The target was a BrnT family toxin: MEYEWDEAKRLSNIEKHRVDLLDALLMFESWVFTELDDRFDYGEARFRSTGMVDGVCYVLIHAERDGRKRLISAWRGGRRDQRKYQAGYARRDQSDER

The starting antibody Fv, numbered sequentially along each chain, was: VH: QVQLQESGPGLVAPSQSLSITCTVSGFSLAYSNINWVRQPPGKGLEWLGMIKYNDEKEYNSALKSRLSISKDNSKSQVFLKMNSLHTDDTARYYCARNYDSVPAYWGQGTTLTVSS VL: DIVLTQSPASLSASVGETVTITCRASGNIVGTLAWYQQKQGKSPQLLVYYADDLADGVPSRFSGSGSGTQYSLKINSLQPEDFGSYYCQHYFNFPYTFGGGTKLEIK

Here is the predicted structure of the unmutated complex.
Amino acid sequence: MEYEWDEAKRLSNIEKHRVDLLDALLMFESWVFTELDDRFDYGEARFRSTGMVDGVCYVLIHAERDGRKRLISAWRGGRRDQRKYQAGYARRDQSDER
Amino acid sequence: QVQLQESGPGLVAPSQSLSITCTVSGFSLAYSNINWVRQPPGKGLEWLGMIKYNDEKEYNSALKSRLSISKDNSKSQVFLKMNSLHTDDTARYYCARNYDSVPAYWGQGTTLTVSS
Amino acid sequence: DIVLTQSPASLSASVGETVTITCRASGNIVGTLAWYQQKQGKSPQLLVYYADDLADGVPSRFSGSGSGTQYSLKINSLQPEDFGSYYCQHYFNFPYTFGGGTKLEIK
């Protein structure tokens, strides 16, 4: 999986959310909960992933095109996000019997 | 404005088939998940199924053999089909759009009566 | 399938009172629970999702709580417009299911 991002947006995200997109993308090295980001009509399919990096919960908005993941924004997950992750993880254990 | 509106035949005989249409506006079906829910008169809500943005479908376990959900993104329409109707299928039928993974925007519903 | 058991099935209360409705899940749903209000002849309206998050525009006298298999909806200082039916609904996994409902009537 290749990643791409807008550098100005990456810097803005650090200023606004105190999270570097490049740090948040490390969540994809472990299990992540991914859902459609249906808050607005973005003109493209966008997704919200919730994952853990060194015990810290992050939320990352991304779009996918031609096998590349375009990173859009990220922030530290709050209690709602952690609950989403825990629920998704619990579902994984019930259905993923590897 | 997110809007959903259900329309259907109103009255259908037992053993016949049902087709209900959910017409949407204010959002794109290509990027939305849509639920179907019904409510028999004086009774509670029953989830029927979901069609996802990517055409994946989920169905109520008890009704799965009789249900089919489809959509036409270009017409902004979602379709619920149900075969082998019983009088117990008499209900108000709703479509609802997800927001943050939960059915949040509901149509006004359309009543189906299954009677001879 | 996860079964949601609501209690009470019906409840009579006066304007100004505080009421609590409960929803028990047959398995751990990890907070993936919503509450809906439905007035007679109307569509359900979302009040709470993720157990304790108020939907936009919902008055702060409504609050949700719970975890695991036990969840509650609390309505402080009931208003005339709060009478109607209330449903819990889980979205932990498919199929989604609703509780049986609670009818809240004016005393």

All structures and binding effects described here were computed, not measured.

## Mutant 1: heavy-chain S32F

Incorporating heavy-chain S32F was predicted to boost affinity. In CDR-H1, serine had only grazed target L36, whereas phenylalanine packed against the target loop at D38, F40 and D41, probably filling space that serine left empty. Heavy-chain S28 also gained a backbone hydrogen bond to target D41, and heavy-chain Y53 reached target A45. The mutation was kept.

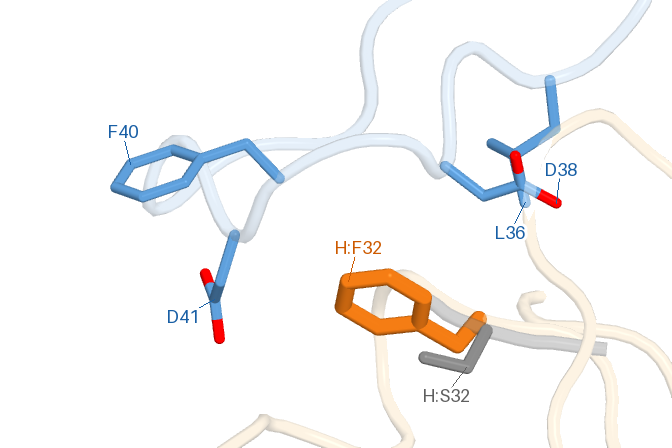
Heavy-chain S32F near target L36, D38, F40 and D41, with the old side chain gray, the new one orange and target residues blue. In every panel, a dashed line is a polar contact in that particular model; only those that persist from model to model count as bonds in the text.

## Mutant 2: heavy-chain R97L

The heavy-chain R97L variant was predicted to bind worse than the best design so far. This CDR-H3 arginine had hydrogen-bonded to the backbone of target D38. Leucine has no side-chain donor and made no lasting contact, which likely explained the loss. Arginine stayed.

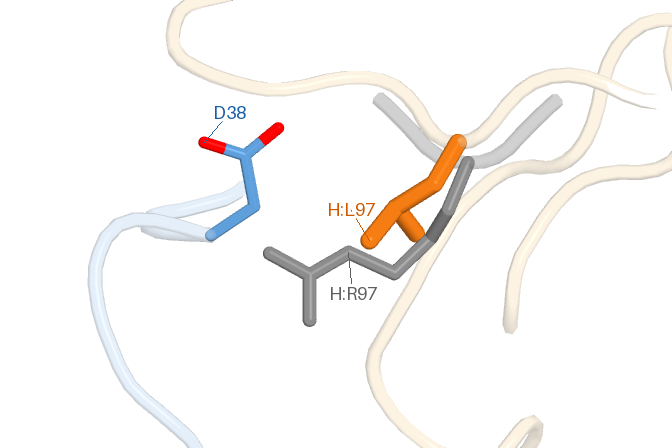
Heavy-chain R97L near target D38.

## Mutant 3: heavy-chain F27Y

Heavy-chain F27Y left predicted binding about the same. Either ring only brushed target D41 from CDR-H1, so the added hydroxyl apparently had little to engage. Phenylalanine was retained.

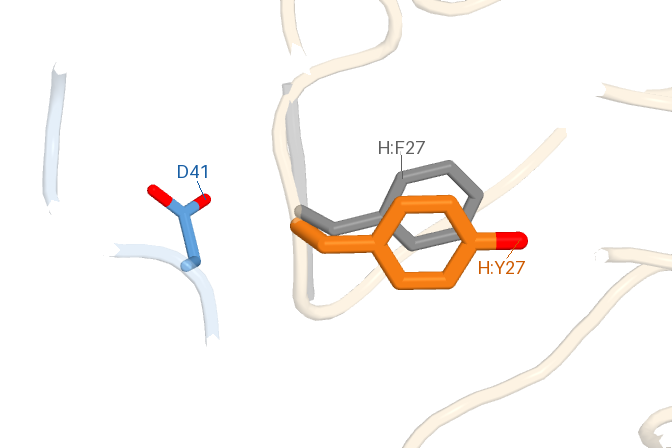
Heavy-chain F27Y near target D41.

## Mutant 4: both chains

Against the best design so far, heavy-chain F32I, Y53V and Y99H with light-chain F92Y gave far weaker predicted binding. Heavy-chain I32 lost the ring's packing on the target loop, and V53 in CDR-H2 kept target L36 but lost A45 and F47. In CDR-L3, light-chain Y92 held target R91 but left A87 and A90, while heavy-chain D100 lost its salt bridge to target K84.

Heavy-chain H99 added a hydrogen bond to target D38, and some packing appeared elsewhere. The lost nonpolar contacts probably outweighed these gains, though no single mutation could be blamed. All were dropped.

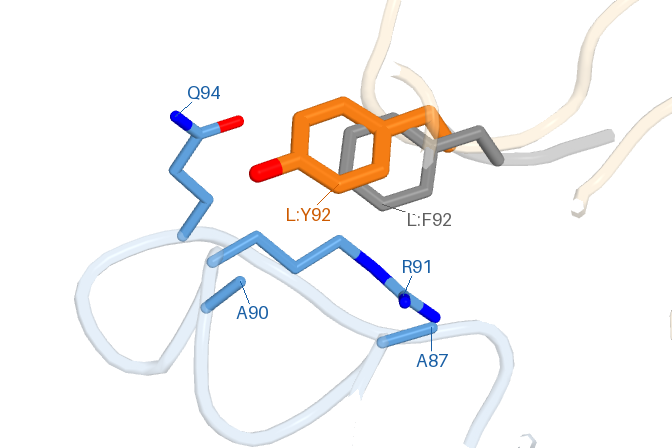
Light-chain F92Y near target A87, A90, R91 and Q94.

## Mutant 5: light-chain G31F

Adding light-chain G31F raised predicted affinity. Glycine in CDR-L1 had made no stable contact, but phenylalanine packed on R83 in the target helix, and light-chain Y49 packed on target R80. An aromatic face suits arginine's long chain and flat, charged tip, which may explain the gain. The mutation was carried forward.

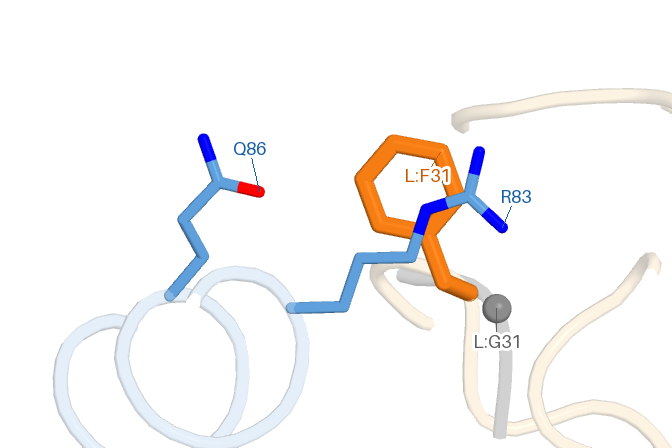
Light-chain G31F near target R83 and Q86.

## Mutant 6: both chains

For the variant with heavy-chain S28H, Y31E and Y99K and light-chain Y50D, the interface was predicted to bind worse. Heavy-chain H28 added packing and hydrogen bonding to target D41. Heavy-chain E31 hydrogen-bonded to the target backbone from Y42 to E44, but lost A45 and brought a negative charge near D41.

Heavy-chain K99 gave up packing on target R39, light-chain D50 no longer packed on target R80 and K84, and heavy-chain R97 lost its hydrogen bond. The new polar contacts seemingly could not replace what the tyrosines had provided, and the set was discarded.

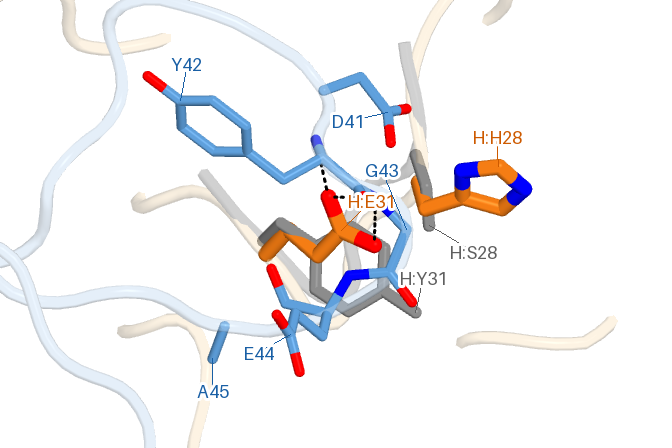
Heavy-chain Y31E and S28H near target D41, Y42, G43, E44 and A45.

## Mutant 7: heavy-chain S101P

Heavy-chain S101P made the antibody bind worse in the prediction. This CDR-H3 serine had hydrogen-bonded to target E35 and, through its backbone, to target D38. Proline lacks both a hydroxyl and a backbone NH, which probably explained why these bonds disappeared. Serine stayed.

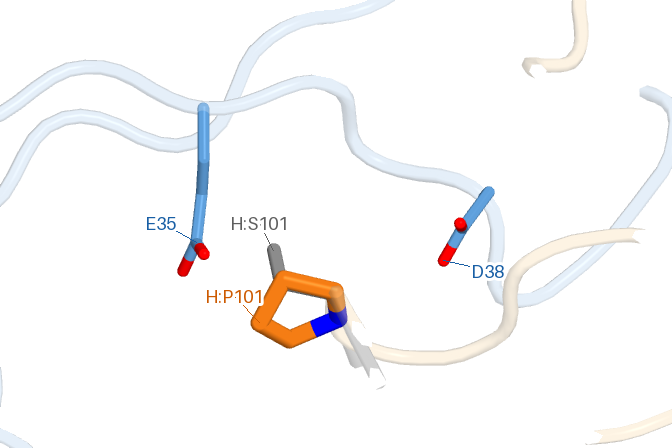
Heavy-chain S101P near target E35 and D38.

## Mutant 8: both chains

Compared with the best design so far, heavy-chain D100Y with light-chain Y49I, Y50P and D53S was predicted to bind more weakly. Heavy-chain Y100 packed on target R39 and removed a like-charge pairing with E35, but gave up salt bridges to R48, R80 and K84.

Light-chain I49 and P50 lost steady contact, S53 kept only a hydrogen bond to target R80, and D52 lost its salt bridge to target R79. Losing both packing and charge pairing along the basic helix was the likely cost. None was kept.

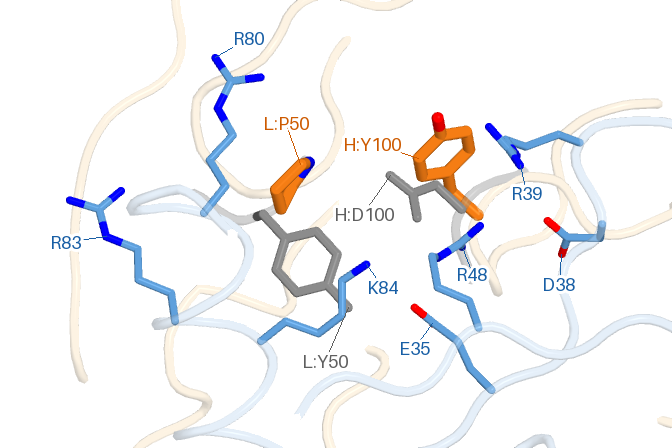
Heavy-chain D100Y and light-chain Y50P near target E35, D38, R39, R48, R80, R83 and K84.

## Mutant 9: light-chain F31W

Incorporating light-chain F31W was predicted to leave affinity roughly unaltered. Tryptophan still packed on target R83 and also reached Q86, but the extra surface apparently added little. Phenylalanine remained.

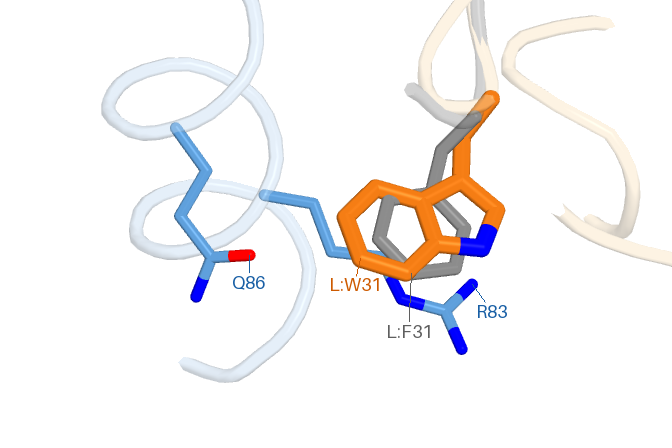
Light-chain F31W near target R83 and Q86.

## Mutant 10: both chains

The variant combining heavy-chain S28Q and Y53W with light-chain Y50I and D53N was predicted to bind better. The longer heavy-chain Q28 added packing and a side-chain hydrogen bond to target D41. Heavy-chain W53 set a larger ring on the same nonpolar patch of target L36, A45 and F47.

In CDR-L2, light-chain I50 packed on target R80 and R83 instead of R80 and K84, with a backbone hydrogen bond to R83. Light-chain N53 traded a salt bridge to target R80 for a hydrogen bond. Heavy-chain D100 lost its salt bridges to target R48 and R80, and light-chain Y49 stopped packing. A closer fit may have outweighed these losses, but no mutation was tested alone. All four were carried forward.

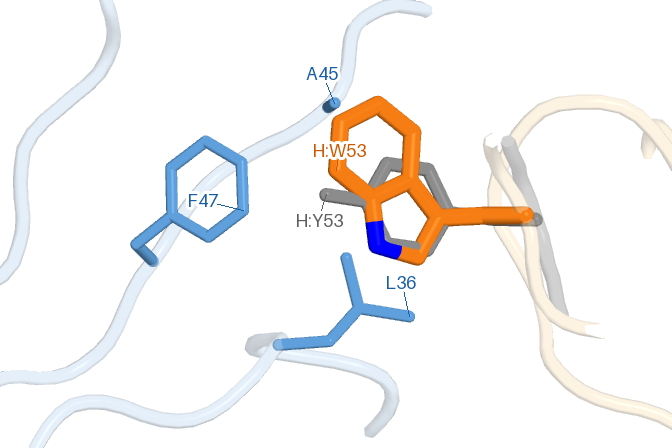
Heavy-chain Y53W near target L36, A45 and F47.

## Mutant 11: both chains

Heavy-chain Y99R and S101D with light-chain I50Y and N53E worsened predicted binding. Heavy-chain D101 lost serine's hydrogen bonds and faced the like charge of target E35, while heavy-chain D100 now lay near target D38. Heavy-chain R99 still packed on target R39.

Light-chain Y50 returned to target R80 and K84, and E53 packed on R80 without a salt bridge. Repulsion around CDR-H3 was a plausible cause, though it was not isolated. The set was dropped.

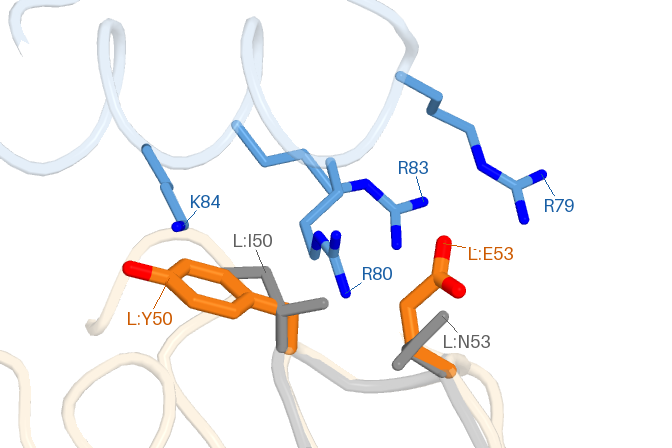
Light-chain I50Y and N53E near target R79, R80, R83 and K84.

## Mutant 12: heavy-chain F32N

Relative to the best design so far, heavy-chain F32N gave far weaker predicted binding. Asparagine only skimmed target L36 and D38, and heavy-chain S101 lost its backbone hydrogen bond to D38. Like serine and isoleucine, it failed to pack on the target loop, suggesting that the site needed a broad ring. Phenylalanine stayed.

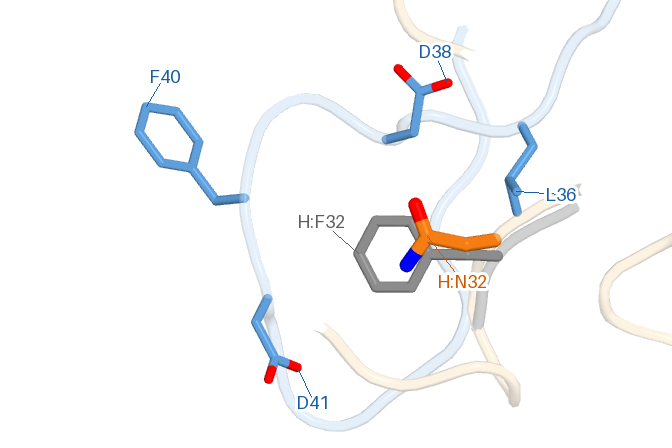
Heavy-chain F32N near target L36, D38, F40 and D41.

## Mutant 13: both chains

Incorporating heavy-chain F27L, R97D and Y99G with light-chain F31L was predicted to reduce affinity sharply. The complex could not be modelled reliably, so no new contacts could explain the result. The set removed the rings on target R39 and R83 and put an acid where arginine had bonded to the acidic loop, any of which might have contributed. It was discarded.

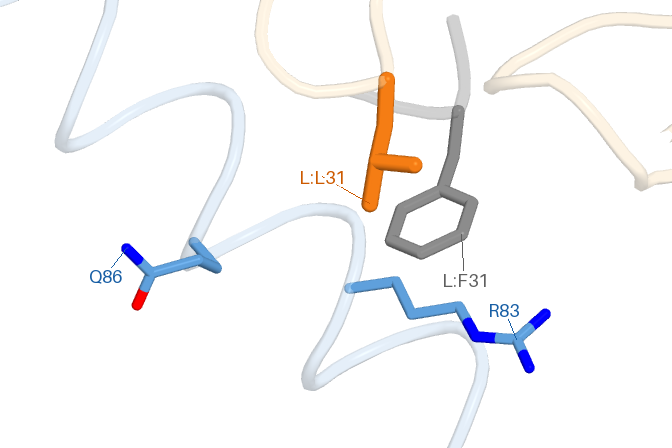
Light-chain F31L near target R83 and Q86.

## Mutant 14: light-chain F31Y

For the light-chain F31Y variant, predicted binding was about the same. Tyrosine packed on target R83 as phenylalanine and tryptophan had, suggesting that having a ring mattered more than which ring it was. Phenylalanine was retained.

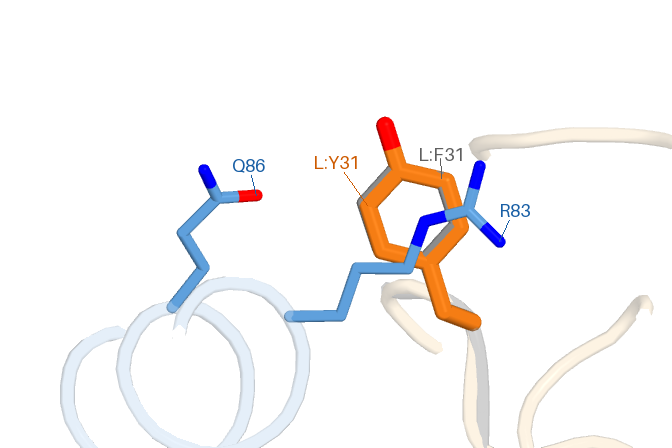
Light-chain F31Y near target R83 and Q86.

## Mutant 15: both chains

Heavy-chain Y31R, F32R and Y99R with light-chain F92D made predicted binding far worse. No trustworthy binding arrangement emerged, leaving the cause uncertain. The new charges nominally complemented the target's acidic loop and basic helix, but each replaced a packing ring, and charge was probably a poor substitute for shape. None was kept.

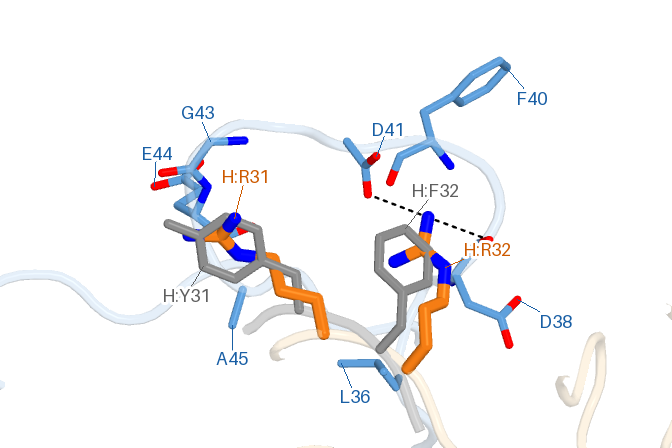
Heavy-chain Y31R and F32R near target L36, D38, F40, D41, G43, E44 and A45.

## The final design

Mutant 10 was the best overall, with a confidently modelled interface and far better predicted binding than the start. It carried heavy-chain S28Q, S32F and Y53W and light-chain G31F, Y50I and D53N.

Its sequence was: VH: QVQLQESGPGLVAPSQSLSITCTVSGFQLAYFNINWVRQPPGKGLEWLGMIKWNDEKEYNSALKSRLSISKDNSKSQVFLKMNSLHTDDTARYYCARNYDSVPAYWGQGTTLTVSS VL: DIVLTQSPASLSASVGETVTITCRASGNIVFTLAWYQQKQGKSPQLLVYIADNLADGVPSRFSGSGSGTQYSLKINSLQPEDFGSYYCQHYFNFPYTFGGGTKLEIK

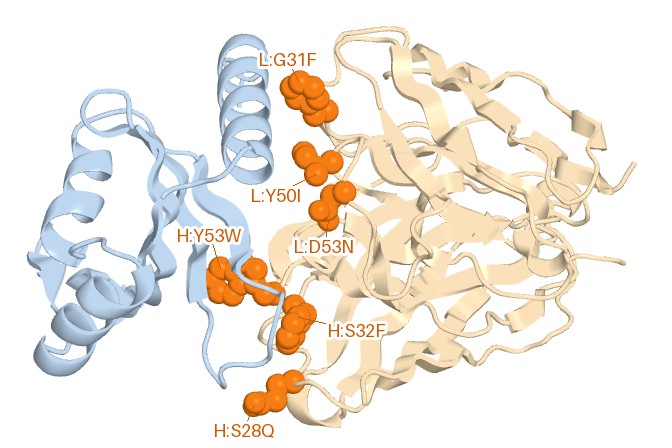
The whole final complex, with the target pale blue, the antibody pale orange and side chains that differ from the start as orange spheres.

## What the target wanted

Along the target's acidic loop and adjoining strands, the predictions favored aromatic packing backed by hydrogen bonds. The clearest preferences were for heavy-chain F32 against target D38, F40 and D41, heavy-chain R97 bonding to the D38 backbone, and heavy-chain S101 bonding to E35. Heavy-chain Q28, Y31, W53, Y99 and D100 completed this side, with support only from combined mutants.

On the basic helix, the predictions favored an aromatic residue at light-chain 31 against target R83. Light-chain V30, I50 and F92 supplied further packing, D52 paired with target R79 and R83, and neutral N53 sufficed beside target R80.

The predictions argued against shrinking heavy-chain F32 or removing the donors at heavy-chain 97 and 101. Less certainly, they also disfavored exchanging packing rings for charged side chains and placing more acids near target E35 or D41.